User: The target is an HTH marR-type domain-containing protein: MNGKFPGTTRDERLGILLWYRLSRFYNQSVRLSNQHLKKWGLTLAQFDCLVHIGTNEKICQRDLAEKLLVTKGNIAQILAKMEKAGWIKREKEWRTNYLSLTEKGKKLLEAALPEQERFQAAQFSPLTAEEKKRMLTHLRKLQKQWGGRK

The starting minibinder is: SIDIILMKYIIRKIELILDDYDDSIDKDSLDQIIRGHRNIVRIAKEIGSSKEVINQLEKARKVIINIKDYPSEFKKYKKELLKELKILNALL

Predicted structure:
Amino acid sequence: MNGKFPGTTRDERLGILLWYRLSRFYNQSVRLSNQHLKKWGLTLAQFDCLVHIGTNEKICQRDLAEKLLVTKGNIAQILAKMEKAGWIKREKEWRTNYLSLTEKGKKLLEAALPEQERFQAAQFSPLTAEEKKRMLTHLRKLQKQWGGRK
Amino acid sequence: SIDIILMKYIIRKIELILDDYDDSIDKDSLDQIIRGHRNIVRIAKEIGSSKEVINQLEKARKVIINIKDYPSEFKKYKKELLKELKILNALL
């Protein structure tokens, strides 16, 4: 009676499993980073904002939303909290408000950046160097196909 | 110093981009390298970095131009750029 839902191919099943494994790993990694960054009063999203603002000339709210792949509303709330905390400031140039770090924001990033970078790297420590290289090759292929699409 | 930390961070990002490619590099990735180098130059000038640092940044810039102008020679110029970035990092 009901024996004919479309079967997935072996190749399709592998893709489905890869999606679930990558999604779960990423979400767990974000959770662990948010926990780690609490010692500086930061979320991962705020940390990423500090890095992008600190390393890019003339970055605005729209640029940051694109770099973080988040909605305009979400980035606006994140930046408002960071401005209220005194970590960032806005500087108007013609029609655009550019973001920069305050001295407080710079000191915070100086303390957090080396430790968070090591923390992110350590999440891949169960893999050998060869396994990491193979994974990087595969992720580059996927990112080339899909990451450039708008 | 945060400025030194940020310059070294940008160098690592450029090295990571270069390590992703063997025989050729796409335009978006090359643009990221160009922008990264410009940001290092900006920071170095703001803090009054030594003549040696500025000269090393200029050497790296010339190799980046060669990557842009001679894409079929990418493998050669990738090795040269990684060498110049290693020297730059040691000067910082």

Where do they meet?

Expert: The binder's first helix lies along target Lys106, Leu109, Glu110, Leu113 and Glu117, also touching Val51, Gly54, Thr55 and Arg140. Its second helix meets the target where Thr55 leads into the loop carrying Asn56 and Glu57. All structures and binding effects here are computed and would need experimental confirmation.

User: Binder Ile2 rests against target Lys106, Leu109 and Glu110, binder Ile5 touches that same glutamate, and binder Asp28 has no steady contact. Up, down, or flat: how does I2P/I5G/D28E affect predicted binding?

Expert: Flat. Binder Pro2 touches target Lys106, Lys107 and Glu110, while the other two new residues make no lasting contact. Binder Asp3 gains a salt bridge to target Lys106, which may offset the lost packing.

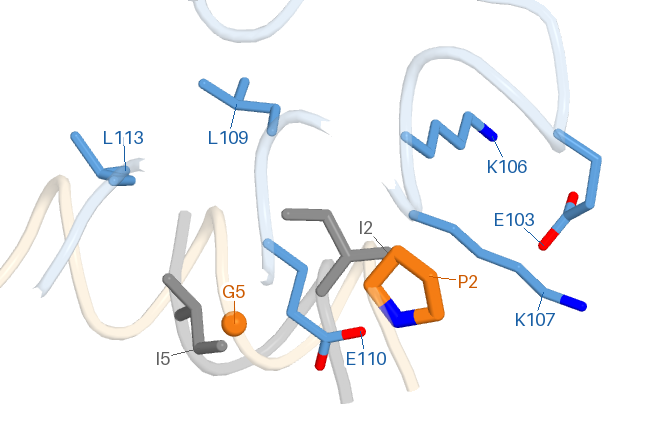
I2P and I5G near target Lys106, Leu109 and Glu110, with old side chains gray, new ones orange and target residues blue. Dashes in these pictures mark polar contacts in a single prediction; a bond that most other predictions lack is treated as absent in the text.

User: Does I2S/R35N improve predicted binding? It replaces binder Ile2 again, along with Arg35, which has no regular target partner.

Expert: No, it's roughly neutral. Binder Ser2 hydrogen-bonds to target Glu110 and the Lys106 backbone, and binder Asn35 to target Asn56. These polar contacts may only repay the loss of a larger hydrophobic side chain.

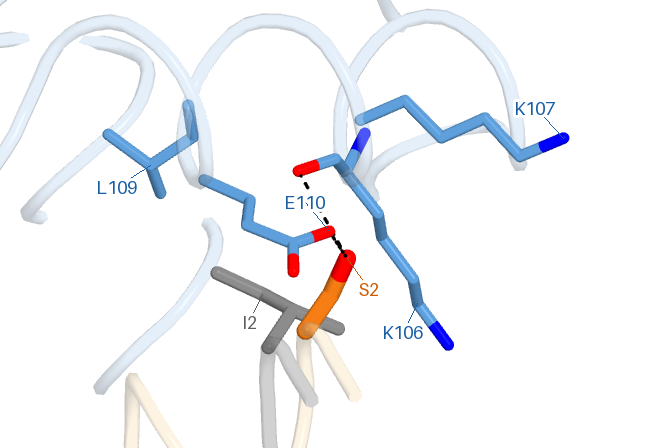
I2S beside target Lys106 and Glu110.

User: Binder Ser1 hydrogen-bonds through its backbone to target Glu110. Does swapping it and its neighbor, S1N/I2E, hurt predicted binding?

Expert: Yes, it hurts. No reliable bound arrangement emerges, so the new contacts are unknown. Repulsion between binder Glu2 and target Glu110 is one possibility.

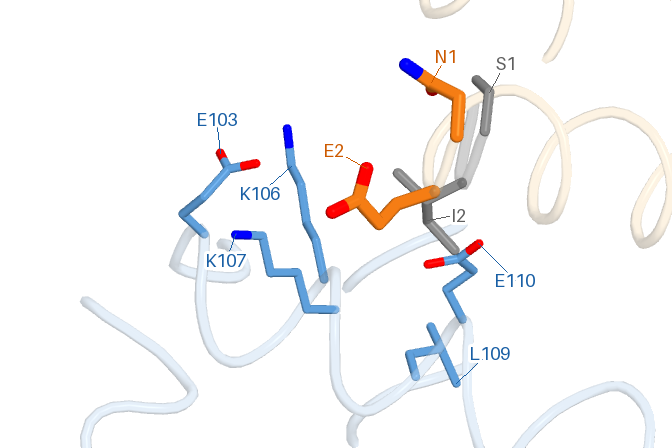
S1N and I2E with target Glu103, Lys106 and Glu110.

User: Binder Tyr9 lies against target Val51, Thr55, Leu113 and Glu117, and binder Arg42 against target Glu57. Would I2T/Y9L/R42L likely compromise the hold?

Expert: Yes, the predicted hold weakens, and the binder's placement becomes uncertain. Three contact points change together, so no single swap can be blamed.

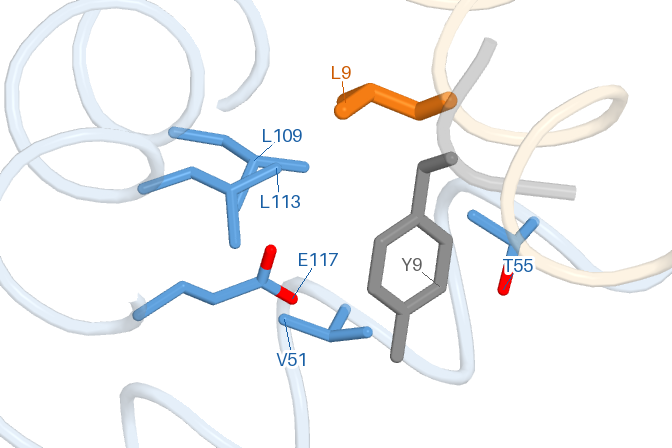
Y9L among target Val51, Thr55, Leu113 and Glu117.

User: Besides binder Tyr9, Y9K/I10T/N39Q changes Ile10, which touches target Thr55, and binder Asn39, which hydrogen-bonds to the backbone of target Thr55 and Glu57. Is predicted binding up, down, or flat?

Expert: Flat. The binder shifts, its Lys9 forming a salt bridge with target Glu117, its Thr10 staying on target Thr55, and its Gln39 bonding to the target Gly54 backbone. Binder Lys13 and Arg38 gain contacts while Asp20 and Arg42 lose some, so the changes may cancel.

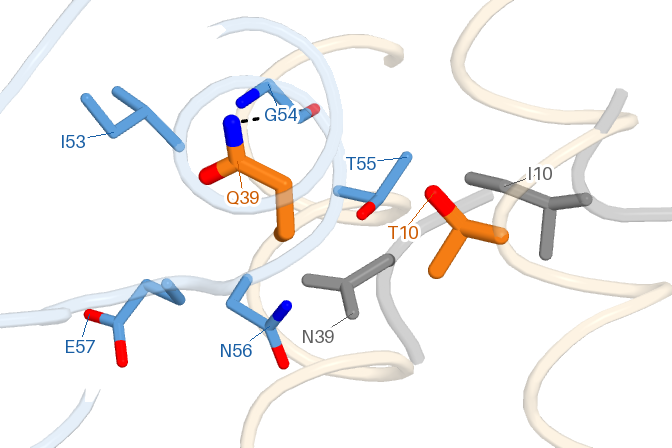
N39Q and I10T near target Gly54, Thr55 and Glu57.

User: Binder Arg12 forms a salt bridge with target Glu117. Does R12Y/N39L, which also replaces the binder's backbone-binding Asn39, improve predicted binding?

Expert: No, it makes it worse, with no dependable picture of the complex. Tyrosine lacks the charge for that bridge and leucine's side chain cannot hydrogen-bond, so either loss could matter.

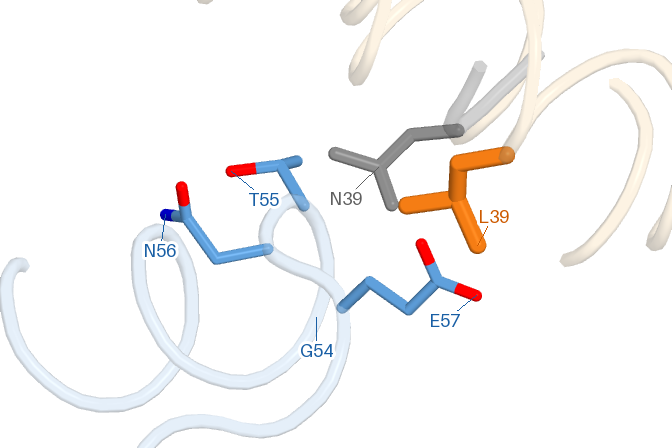
N39L beside target Thr55, Asn56 and Glu57.

User: Binder Leu6 sits against target Gly54, while binder Asp19 has no steady contact. Does L6A/D19P/N39E hurt predicted binding?

Expert: Yes, badly, and the binder finds no clear position. Alanine may leave a gap, proline may disrupt the first helix, and glutamate may repel target Glu57, but these effects cannot be separated.

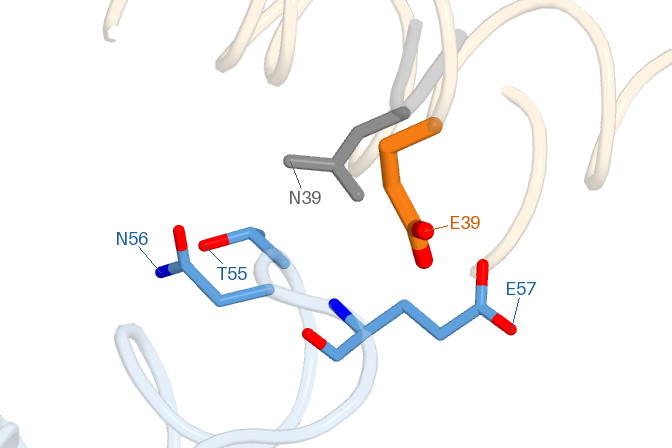
N39E with target Thr55, Asn56 and Glu57.

User: Would I2E/R42I likely compromise the hold? The old binder residues touch the target's Lys106 to Glu110 patch and Glu57, respectively.

Expert: Yes, the predicted hold is far weaker, with no trustworthy contacts to inspect. Both designs with binder Glu2 fare poorly, which fits repulsion by target Glu110, though neither isolates that swap.

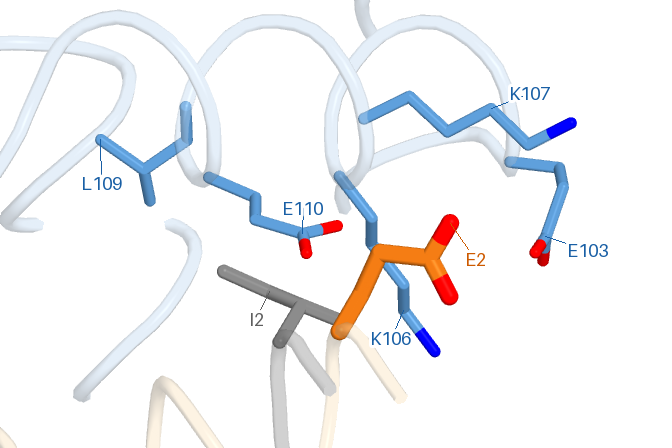
I2E near target Glu103, Lys106 and Glu110.

User: Binder Asp20 makes a salt bridge and a backbone hydrogen bond with target Arg140. L6Y/D20E/N39K changes it along with binder Leu6 and Asn39, which meet the target's Gly54 to Glu57 stretch. Up, down, or flat?

Expert: Down, by a large predicted margin. The bound geometry is unresolved. Tyrosine might crowd target Gly54, and lysine might be a poor substitute for an amide against the target backbone.

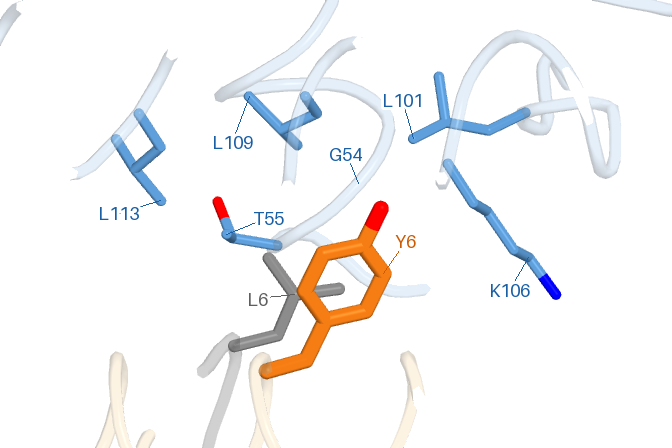
L6Y among target Gly54, Thr55 and Leu109.

User: Does I10M/D20A improve predicted binding? It alters the binder's contacts with target Thr55 and Arg140.

Expert: No, it's roughly neutral, so the start remains the best design so far. Binder Met10 still touches target Thr55, while binder Ala20 only grazes target Arg140. That salt bridge appears dispensable, at least alongside the methionine.

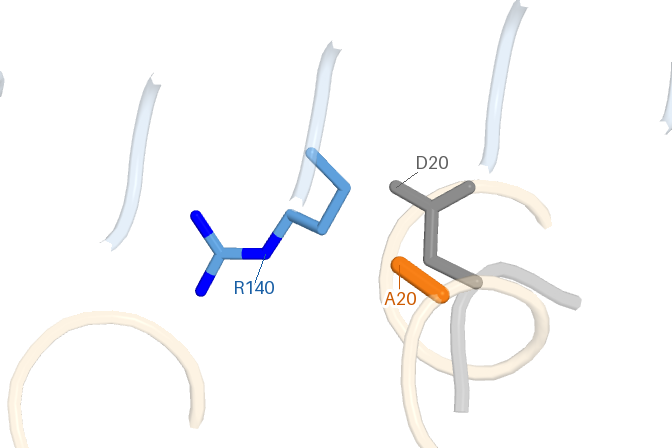
D20A beside target Arg140.

User: Binder Gly36, like Arg35, has no steady partner, whereas binder Ile2 meets target Lys106, Leu109 and Glu110. Does I2S/R35N/G36K hurt predicted binding?

Expert: No, it helps greatly, and this becomes the best design so far. Binder Lys36 hydrogen-bonds to target Asn56, binder Asn35 to the target Glu57 backbone, and binder Ser2 to target Glu110. The binder shifts, gaining salt bridges from its Arg38 to target Glu57 and from its Asp3 to target Lys106, although that aspartate also nears the like-charged target Glu103. Binder Asn39 loses its bond to target Glu57, and binder Arg42 its packing there.

Since I2S/R35N alone is neutral, G36K makes the difference in this setting, probably by reaching a loop that glycine cannot.

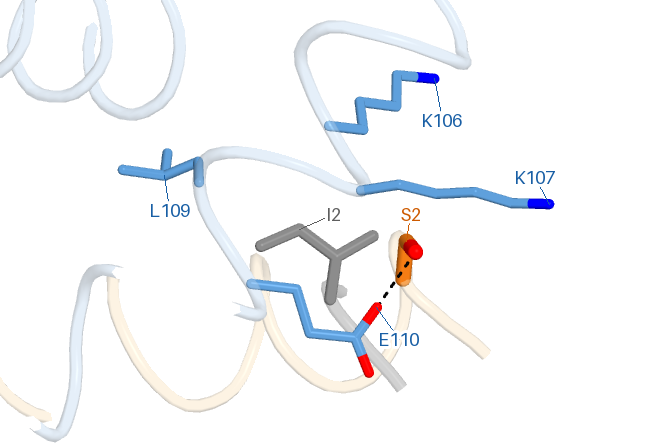
I2S with target Lys106, Leu109 and Glu110.

User: With those swaps kept, binder Ile5 touches target Glu110 and binder Ile10 touches target Thr55. Would I5S/I10T likely compromise the hold?

Expert: Unlikely; the hold is predicted to tighten, and both swaps carry forward. Binder Ser5 hydrogen-bonds to target Glu110, and binder Thr10 stays against target Thr55. Binder Asn35 and Asn39 gain packing, though the latter loses a backbone bond and binder Arg38 its salt bridge. Small hydroxyl side chains may suit these polar partners better than isoleucine, but I10T also appears in a neutral design, so its share is unclear.

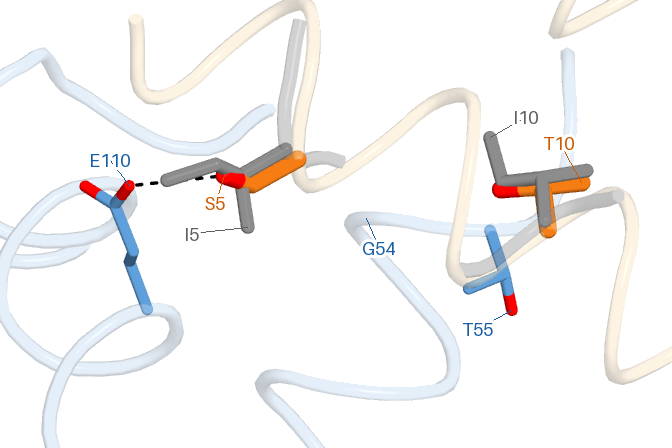
I5S and I10T near target Gly54, Thr55 and Glu110.

User: Binder Tyr9 retains its broad packing and now hydrogen-bonds to target Glu117. Binder Asn39 bonds to the target Gly54 backbone and touches Thr55, Asn56 and Glu57. Does Y9I/N39Q send predicted binding up, down, or leave it flat?

Expert: Up, making this the best design so far. Binder Gln39 keeps the same partners, while binder Ile9 touches only target Leu113. Binder Lys13 gains a salt bridge to target Glu117, and binder Lys36 adds hydrogen bonds to target Thr55. Removing the ring may give the lysines room to settle, though neither swap is tested alone.

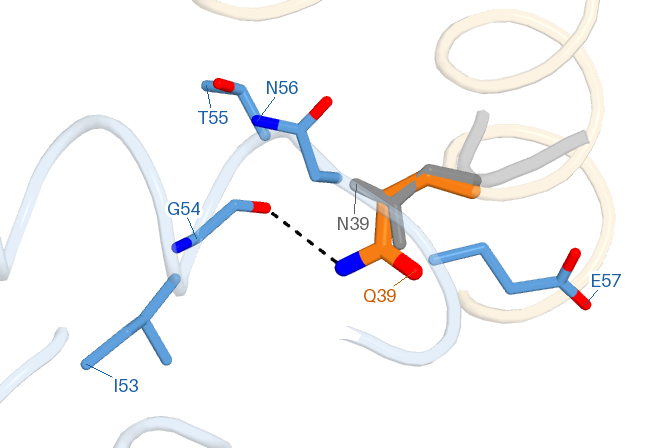
N39Q beside target Gly54, Thr55, Asn56 and Glu57.

User: Does S2W/K36L improve predicted binding? Binder Ser2 currently bonds to target Glu110, and binder Lys36 to target Thr55 and Asn56.

Expert: No, it makes it far worse. The binder shifts, and its Trp2 spreads across target Gly54, Leu101, Lys106, Leu109 and Glu110. However, binder Leu36 makes no stable contact, and binder Asp3 loses its bridge to target Lys106. The added packing apparently cannot replace the lost polar bonds.

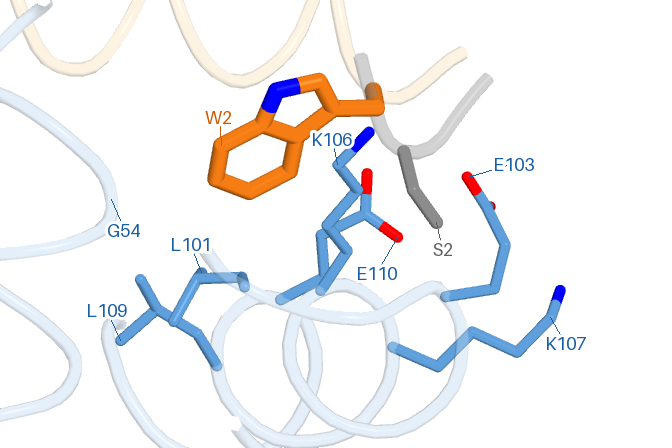
S2W among target Gly54, Leu101, Lys106 and Glu110.

User: Binder Lys27 has no steady contact, and binder Arg42 now only brushes target Glu57 and Lys58. Does K27P/R42K hurt predicted binding?

Expert: No, it's essentially unchanged, and the swaps are not kept. Binder Pro27 has no partner, binder Lys42 skims target Glu57, and binder Asp3 loses packing against target Lys106. Both swapped positions seem peripheral here.

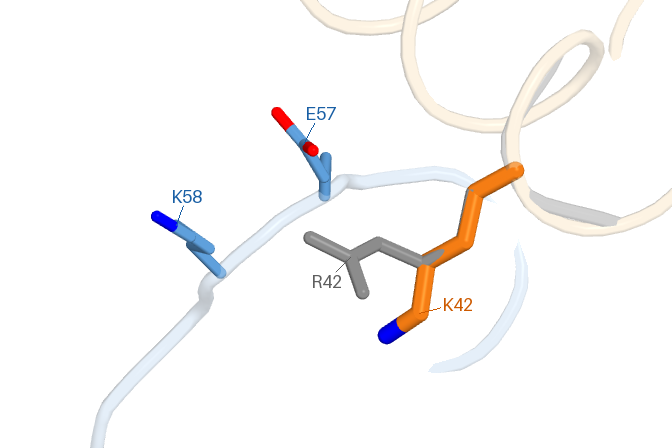
R42K near target Glu57 and Lys58.

User: Would K13N/R42Y likely compromise the hold? It replaces that lightly engaged arginine and binder Lys13, which pairs with target Glu117.

Expert: Yes, a weaker hold is predicted. Binder Asn13 hydrogen-bonds to target Thr55 instead, and binder Tyr42 has no lasting contact. The lost salt bridge is a plausible cause, though both swaps remove positive charge near target glutamates.

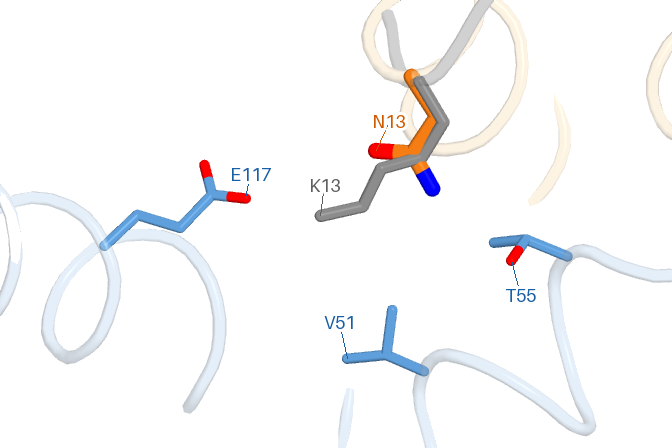
K13N with target Val51, Thr55 and Glu117.

User: Which design is best overall?

Expert: The one carrying I2S/I5S/Y9I/I10T/R35N/G36K/N39Q, which has a confidently modelled interface and is predicted to bind far better than the start: SSDISLMKITIRKIELILDDYDDSIDKDSLDQIINKHRQIVRIAKEIGSSKEVINQLEKARKVIINIKDYPSEFKKYKKELLKELKILNALL

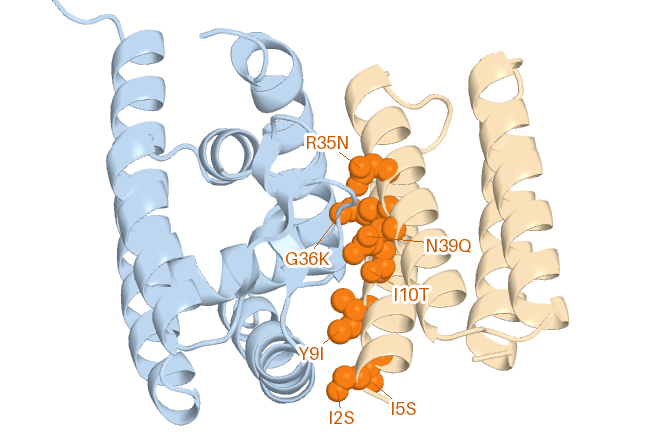
The whole final complex, with the target pale blue, the binder pale orange and side chains that differ from the start as orange spheres.

User: What does this target want from a binder?

Expert: The predictions favor a largely polar interface. The clearest gain comes from binder Lys36, which reaches target Thr55 and Asn56, flanked by neutral amides at binder positions 35 and 39 that bond to the target backbone.

On the binder's first helix, they favor serines at 2 and 5 for target Glu110, aspartate at 3 for target Lys106, and positive side chains at 12 and 13 for target Glu117. Binder Leu6, Ile9 and Thr10 supply compact packing against target Gly54, Leu113 and Thr55, respectively. The bridge from binder Asp20 to target Arg140 looks less important.

The predictions disfavor designs with glutamate at binder position 2, tryptophan at 2 paired with leucine at 36, leucine or a charged residue at 39, alanine or tyrosine at 6, proline at 19, or no positive charge at 12 or 13. Each of those swaps comes with others, so its individual cost remains an inference.